# Shaping a minibinder against pyridoxamine 5'-phosphate oxidase

The target is a pyridoxamine 5'-phosphate oxidase, or possibly one domain of it. Its binding site combines a helical stretch with neighbouring strands and loops.

Target sequence: MGQLFEALSPRHVTFIEGQKIFFVGTAAAKGSVNLSPKGGDSLRVLDAHTLAWLNLTGSGNESAAQVLQQPRMTVMFCAFEGAPLILRAYGQARVLHRTDPQWPSLLALFPPSVAARQIFLLDIERVQTSCGMSVPLYEYQGDREDLANWSARQGQEGIEAYWRKKNQLSLDGLESEILARSGLQADD

Starting binder, 93 residues: PSLEDLLKEFEKIMKDFPDFREYMKEAIRSQVAEAKEKKARGEEERGKSLFRVMEKAFFKQMKALLEREGEGKKFSPEAAKRFFEKLEDYIFN

Predicted starting complex, target first:
Amino acid sequence: MGQLFEALSPRHVTFIEGQKIFFVGTAAAKGSVNLSPKGGDSLRVLDAHTLAWLNLTGSGNESAAQVLQQPRMTVMFCAFEGAPLILRAYGQARVLHRTDPQWPSLLALFPPSVAARQIFLLDIERVQTSCGMSVPLYEYQGDREDLANWSARQGQEGIEAYWRKKNQLSLDGLESEILARSGLQADD
Amino acid sequence: PSLEDLLKEFEKIMKDFPDFREYMKEAIRSQVAEAKEKKARGEEERGKSLFRVMEKAFFKQMKALLEREGEGKKFSPEAAKRFFEKLEDYIFN
């Protein structure tokens, strides 16, 4: 049985904080719809209306580019163990980078990482629960270390070079503005 | 006590973890500034919520750090808890 809420309840927060993976949906007015699977201790519930998501460096930068065009975002959680449940938080997102004044206080909510790229703040407008009875069961085996190892090998300069090479434009050609927002010089 | 007095106390608590110490000092300064701004806008309760999340995140990260690198190093959770209580009073009272 599904329900609608205007904000996260304490039970919703307990559920969210127990999940090892979550999914982020974004889209501009036209073009591709992005879905991103995320984990690795990269989400925080700041209050009943606010989620913070540390988005580490990845091969694409779709969510940032899309949120700059249309700030709508959905974050979904679903149980792969225990009682079935799907929870979706809908709202408006802002994207922050290291030049933003709030960056140090928000970044400190998460484990340090040279791969830290941007933080999304979702202002929650609606919460929807649904049953999830057909979602399969999985056993959590632990987090991958692949990104941490790769990013440590790159170092700060390697990560910034990667942003310049791969993270400026979305699949659809939308700007992420990552260089300016990270305090880096624009391409010549 | 001033913020600098509190940060000196924090330095003592975190003496064996200098990298994480400096990381958290910057976060604490940012949190103080943001809390003052939120209070000025009538959003003091949201500032308190963010502070509590930061404190929770600190202890979670310290637990992981101690498990990974803690052999031979000293850290008092009780002293750290008292520090965060003093910091909360400084910011909000």
């Amino acid at each position: 049985m599904g329900q609608l809420f205007e904000a996260l309840s304490p039970r919703h927060v307990t559920f969210i904080e127990g999940q090892k993976i979550f999914f982020v949906g974004t889209a501009a007015a036209k073009g591709s719809v992005n879905l991103s699977p995320k984990g690795g201790d990269s989400l925080r519930v700041l209050d009943a209306h606010t989620l913070a998501w540390l988005n580490l460096t990845g091969s694409g930068n779709e969510s940032a580019a899309q949120v700059l065009q249309q700030p709508r975002m959905t974050v979904m959680f679903c149980a792969f163990e225990g009682a079935p449940l799907i929870l979706r938080a809908y709202g408006q997102a802002r994207v922050l980078h290291r030049t933003d004044p709030q960056w140090p206080s928000l970044l400190a909510l998460f484990p340090p990482s040279v791969a830290a790229r941007q933080i999304f703040l979702l202002d929650i407008e609606r919460v929807q629960t649904s049953c999830g009875m057909s979602v399969p069961l999985y056993e959590y085996q632990g987090d991958r270390e692949d990104l941490a190892n790769w990013s440590a090998r790159q170092g700060q300069e390697g990560i910034e070079a990667y942003w310049r090479k791969k993270n400026q434009l979305s699949l659809d050609g939308l700007e992420s503005e990552i260089l300016a927002r990270s305090g880096l010089q624009a391409d010549d | 006590p001033s913020l600098e007095d509190l940060l000196k106390e924090f330095e003592k608590i975190m003496k064996d973890f200098p990298d994480f110490r400096e990381y958290m000092k910057e976060a604490i300064r940012s949190q103080v500034a943001e809390a003052k701004e939120k209070k000025a806008r009538g959003e003091e309760e949201r500032g308190k919520s963010l502070f509590r999340v930061m404190e929770k995140a600190f202890f979670k990260q310290m637990k992981a750090l101690l498990e990974r690198e803690g052999e031979g190093k000293k850290f008092s959770p009780e002293a750290a808890k008292r520090f965060f209580e003093k910091l909360e009073d400084y910011i909000f009272n």

The target's helical stretch runs from Gln102 to Leu109 and leads into a loop, Phe110 to Pro112. Nearby, its Leu46 lies on a strand, among the charged Asp41, Arg44 and Asp47. The binder faces this site with helices 2 and 3.

All structures and outcomes described here are computed predictions, unverified by experiment. Each candidate is made from the best binder so far, the incumbent, and compared with it.

## 1. Ser30Lys

With Ser30Lys in helix 2, predicted binding improves. Serine hydrogen-bonds to the backbone of target Pro101 and Ser105, whereas lysine keeps only the packing against Pro104. Elsewhere, binder Gln31 gains a hydrogen bond to the target's Ser105 backbone, and helix 3 gains packing against target Arg44 and Asp41, which may compensate. Lys30 is carried forward.

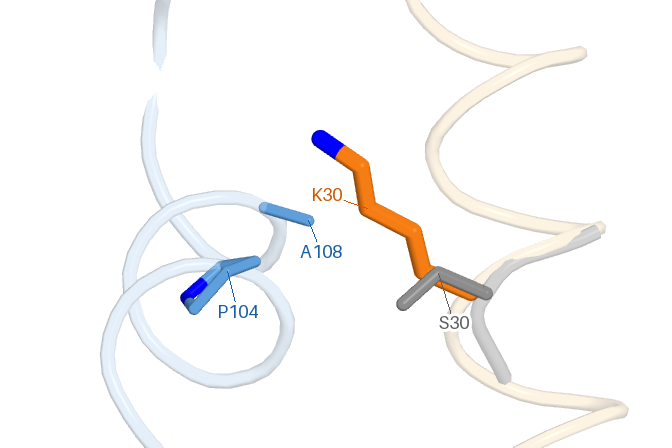
Ser30Lys beside target Pro104 and Ala108, with the old side chain gray, the new one orange and target residues blue. Only one of the repeated predictions is pictured each time, with dashes for its possible hydrogen bonds; the text counts only contacts that most of the models share.

## 2. Leu50Val and Met54Trp

The binder with Leu50Val and Met54Trp is a weaker predicted hit than the incumbent. In helix 3, tryptophan reaches target Ala108 and Leu109, where methionine only grazes Leu109, but valine nearly loses leucine's contact with target Leu46. Either lost packing or excess bulk could be responsible.

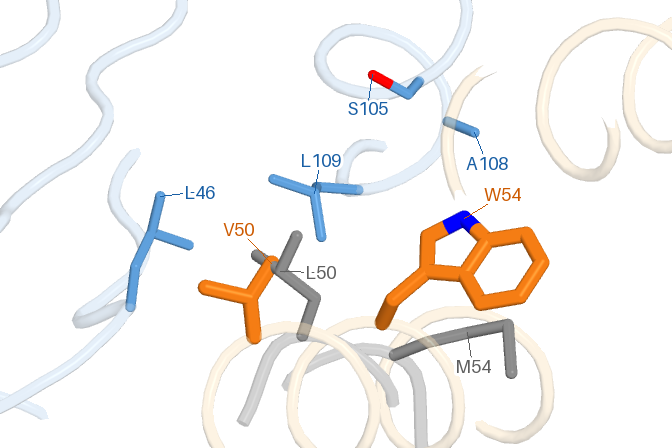
Leu50Val and Met54Trp with target Leu46, Ser105, Ala108 and Leu109.

## 3. Glu34Asp, Met54Gln and Lys60Ile

The variant carrying Glu34Asp, Met54Gln and Lys60Ile is predicted to bind far less strongly than the incumbent. It docks differently, with Asp34 against target Pro101 and Gln54 against target Ser105. Position 60 trades a salt bridge with target Asp41 for packing against Leu46 and Leu109. The lost charge pair may matter, but its effect is not isolated.

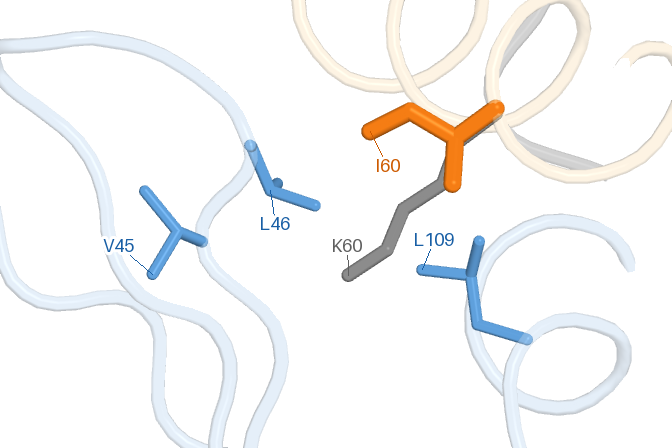
Lys60Ile with target Val45, Leu46 and Leu109.

## 4. Lys60Arg and Gln61Asn

When Lys60Arg and Gln61Asn are introduced into helix 3, the modelled complex is much weaker. Arginine preserves the salt bridge to target Asp41, without lysine's packing there, and remains near the like-charged Arg44. Asparagine still touches target Pro111 and adds a hydrogen bond to the Phe110 backbone. These modest changes do not explain so large a loss.

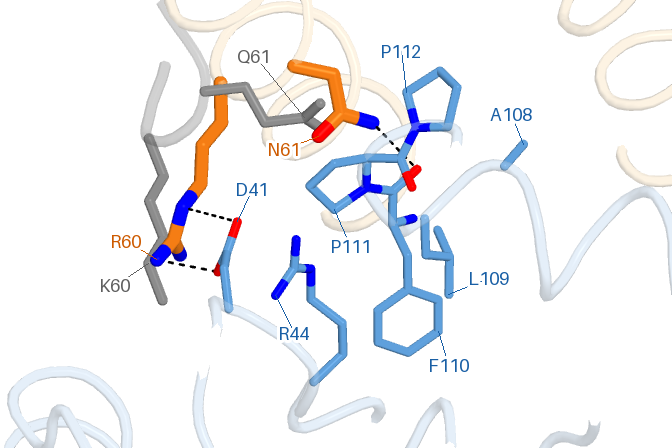
Lys60Arg and Gln61Asn with target Asp41, Arg44 and Ala108 through Pro112.

## 5. Glu34Asn and Ala57Trp

For the Glu34Asn and Ala57Trp variant, computed binding is far weaker than the incumbent's. Beforehand, Glu34 rests against target Ser105 and Ala57 against target Arg44; afterwards, the binder cannot be placed reliably. Tryptophan may be too large for alanine's space on helix 3, though Asn34 could contribute.

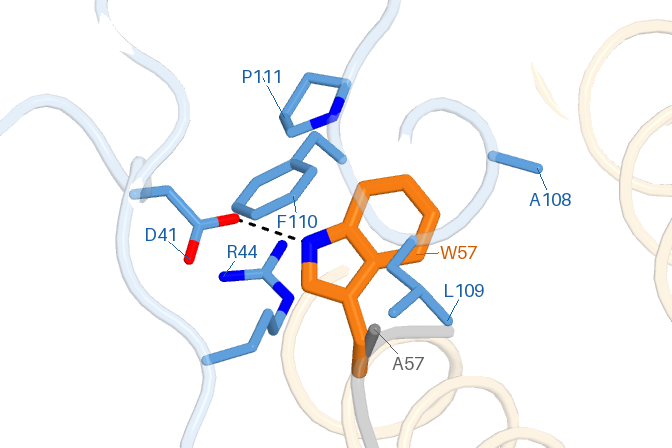
Ala57Trp with target Asp41, Arg44 and Ala108 through Pro111.

## 6. Gln61Asn

With Gln61Asn alone, predicted binding worsens sharply. The shorter amide exchanges packing against target Pro111 for a hydrogen bond to the Phe110 backbone, while binder Val53 and Ala57 lose contact with target Arg44. In this background the mutation is enough to cause a loss like that of candidate 4, despite its new hydrogen bond.

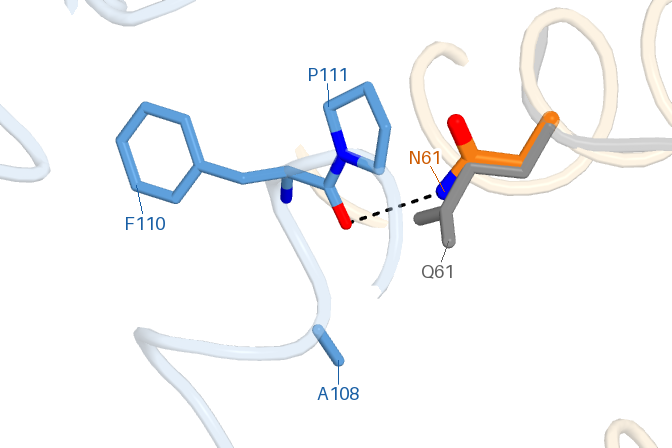
Gln61Asn with target Ala108, Phe110 and Pro111.

## 7. Gln31Leu

The Gln31Leu binder is a weaker predicted hit than the incumbent. Glutamine on helix 2 hydrogen-bonds to the backbone of target Ser105. A leucine side chain cannot do so and here only brushes that residue, so it probably gives up a bond for little packing.

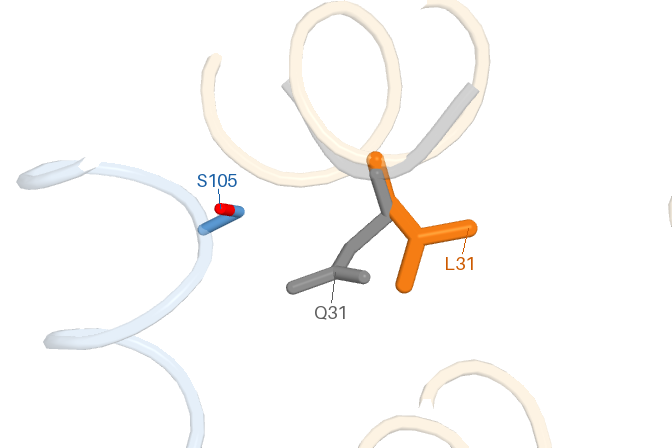
Gln31Leu beside target Ser105.

## 8. Val53Asp

The Val53Asp variant is expected to bind far less strongly than the incumbent. Valine on helix 3 nestles against target Arg44, Leu46 and Leu109; with aspartate, no dependable arrangement emerges. Burying a carboxylate beside leucines likely costs more than the nearby arginine could repay.

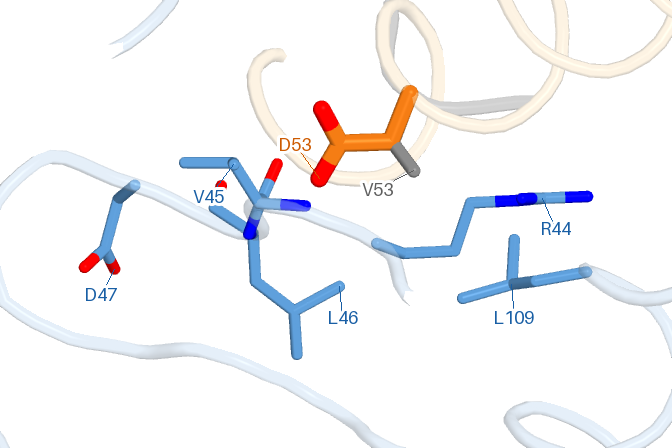
Val53Asp, overlaid on the incumbent's pose, with target Arg44 through Asp47 and Leu109.

## 9. Lys30Ser, Met54Phe and Gln61Asn

When Lys30Ser, Met54Phe and Gln61Asn are introduced, the modelled complex is much tighter. The binder shifts, and the restored Ser30 hydrogen-bonds to the backbone of target Pro101 and to both backbone and side chain of Ser105. Phe54 lies against target Ala108 and Leu109, replacing methionine's marginal contact. Asn61 trades packing against target Pro111 for hydrogen bonds to the backbone of Ala108 and Phe110.

Both Ser30 and Asn61 fare worse in earlier single comparisons. Perhaps the aromatic ring supports a pose that suits these short polar side chains, but no candidate tests it alone. All three mutations are carried forward.

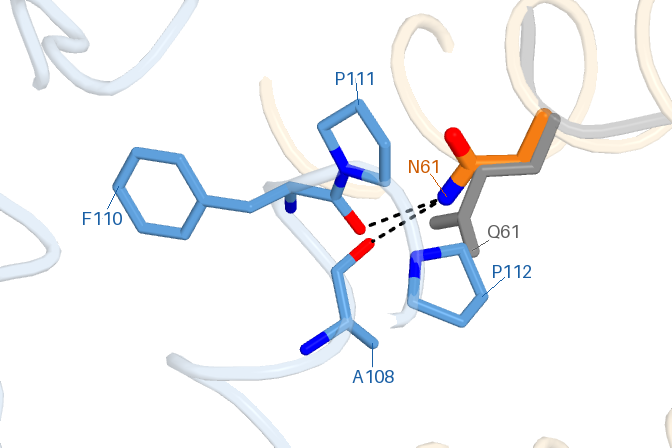
Gln61Asn with target Ala108, Phe110, Pro111 and Pro112.

## 10. Gln31Leu and Glu34Asp

For the Gln31Leu and Glu34Asp variant, computed binding is stronger than the incumbent's. Leu31 packs against target Ser105, which glutamine now scarcely reaches, and Asp34 adds a hydrogen bond to the existing contact with target Gln102. Unlike in candidate 7, Gln31 has no hydrogen bond to lose, which may explain why leucine is acceptable here. The pair is carried forward and shares the credit.

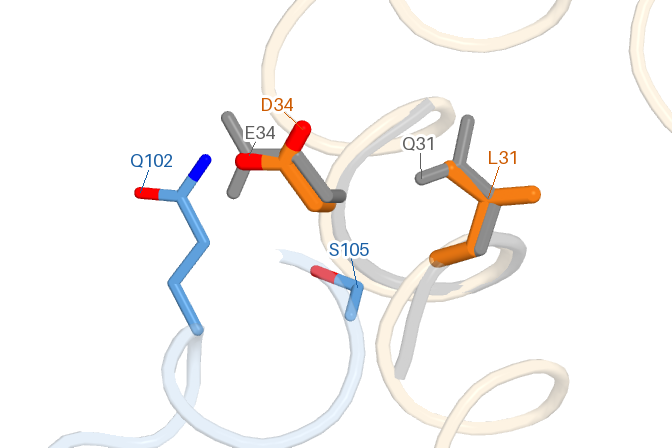
Gln31Leu and Glu34Asp with target Gln102 and Ser105.

## 11. Glu26Ile

With Glu26Ile in helix 2, predicted binding holds. Both side chains lean on target Pro104, suggesting that this contact does not depend on charge. The incumbent keeps Glu26.

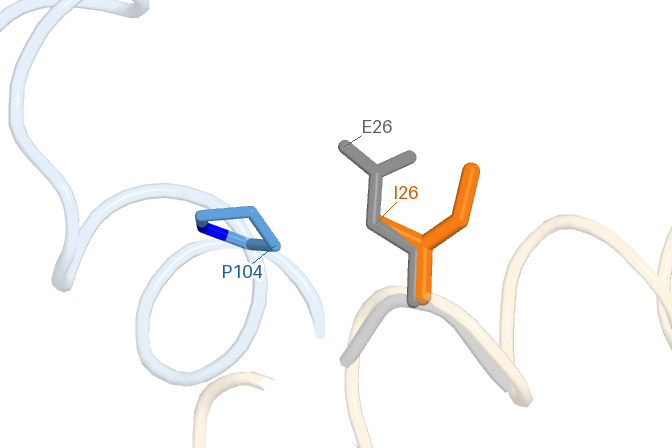
Glu26Ile beside target Pro104.

## 12. Ala27Gln and Phe54Leu

The binder with Ala27Gln and Phe54Leu is a far weaker predicted hit than the incumbent, and its placement is uncertain. In the incumbent, Ala27 on helix 2 lightly touches target Pro104, Ser105 and Ala108, while Phe54 covers target Ser105, Ala108 and Leu109. Glutamine may crowd the target helix, leucine may cover it less well, or both.

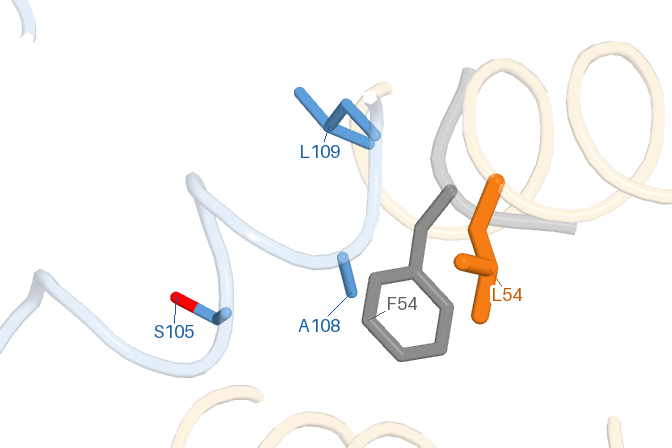
Phe54Leu with target Ser105, Ala108 and Leu109.

## 13. Tyr23Phe

The Tyr23Phe variant is predicted to bind about as strongly as the incumbent. The ring on helix 2 still meets target Leu107 and also reaches Ala108, so the hydroxyl appears dispensable in this pose. Tyr23 stays.

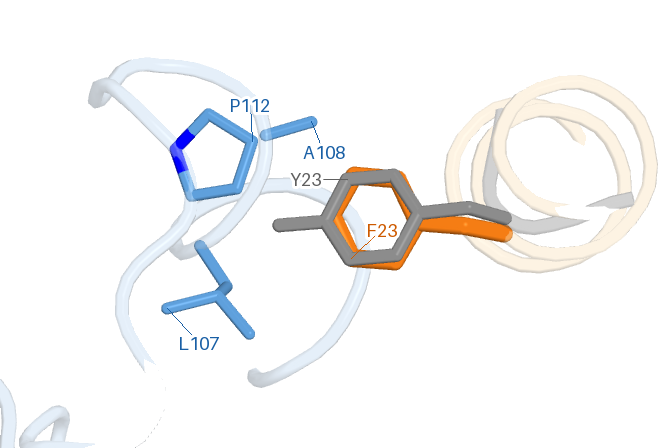
Tyr23Phe with target Leu107, Ala108 and Pro112.

## 14. Tyr23Met and Arg46Tyr

When Tyr23Met and Arg46Tyr are introduced, the modelled complex is about as tight as before. Methionine leaves target Leu107 and just grazes Pro112. Binder Arg46, on helix 3, forms salt bridges with target Asp47 and Asp123 and a hydrogen bond with Thr50; tyrosine instead lies against target Leu46, Asp47 and Thr50. The new packing may offset the lost polar contacts. Neither mutation is kept.

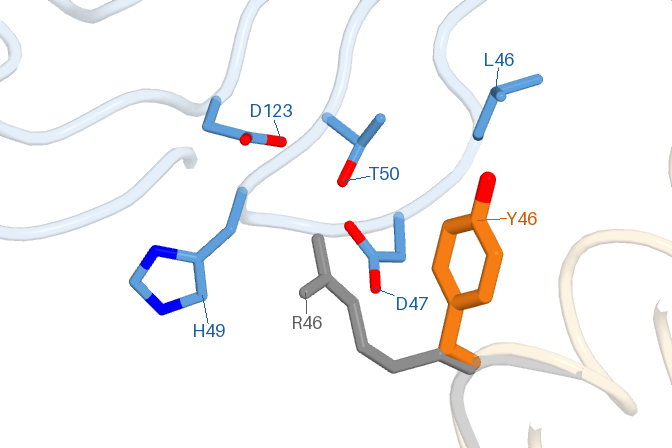
Arg46Tyr with target Leu46, Asp47, His49, Thr50 and Asp123.

## 15. Leu50Phe

For the Leu50Phe variant, computed binding is on par with the incumbent's. Phenylalanine retains leucine's contacts with target Leu46 and Leu109 and extends to Ser105 and Leu106. The wider reach brings no evident benefit, and binder Leu50 remains.

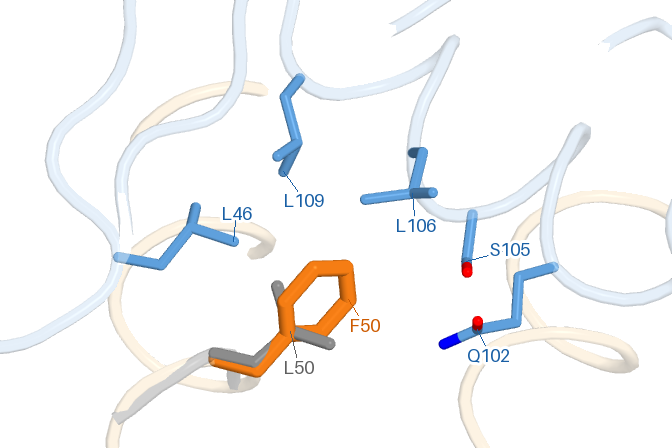
Leu50Phe with target Leu46, Gln102, Ser105, Leu106 and Leu109.

## 16. Met24Trp, Ala27Tyr and Ala57Val

With Met24Trp, Ala27Tyr and Ala57Val, predicted binding worsens greatly. In the incumbent, Met24 on helix 2 meets target Ala108, Ala27 skims the target helix, and Ala57 meets target Leu109. All three side chains grow, and no reliable complex results. Crowding is plausible, though it cannot be assigned to one position.

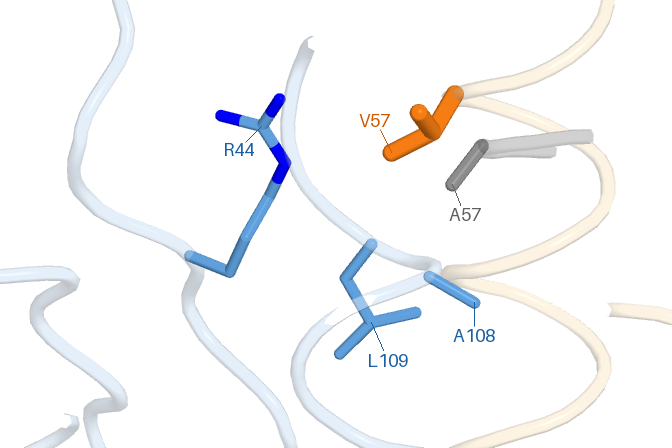
Ala57Val with target Arg44, Ala108 and Leu109.

## 17. Leu31Phe

The Leu31Phe binder is predicted to be a hit comparable to the incumbent. Either side chain rests against target Ser105, and the larger ring seems to add nothing useful. Leu31 is retained.

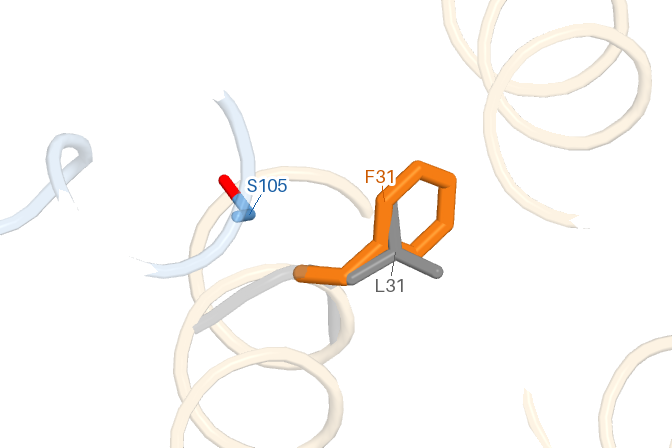
Leu31Phe beside target Ser105.

## What the target wants from a binder

The best design overall is candidate 10, predicted to bind far better than the start. It differs from the start by Gln31Leu, Glu34Asp, Met54Phe and Gln61Asn.

Final sequence: PSLEDLLKEFEKIMKDFPDFREYMKEAIRSLVADAKEKKARGEEERGKSLFRVFEKAFFKNMKALLEREGEGKKFSPEAAKRFFEKLEDYIFN

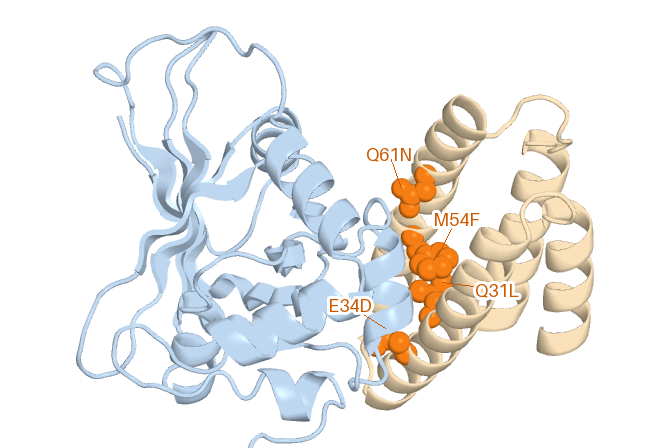
The final complex, with the target pale blue, the binder pale orange and side chains that differ from the start as orange spheres.

The predictions favor a hydrophobic face on binder helix 3 over target Leu46, Ala108 and Leu109: leucine or phenylalanine at 50, valine at 53, phenylalanine at 54 and alanine at 57. On helix 2, they favor a small Ala27, with Met24 and either leucine or phenylalanine at 31 against the target helix.

Around this core they favor short polar side chains, with binder Ser30 and Asn61 bonding to the target backbone and Asp34 to target Gln102. Binder Lys60 supplies a positive partner for target Asp41, while binder positions 23, 26 and 46 tolerate the alternatives tried.

The predictions disfavor aspartate at 53, as well as combinations that enlarge Ala27 or Ala57, shrink Leu50 or Phe54, or remove the charge at 60. Asn61 and Leu31 should not be transplanted singly: each lowers predicted binding alone in an earlier background, and each is favored only with its accompanying mutations.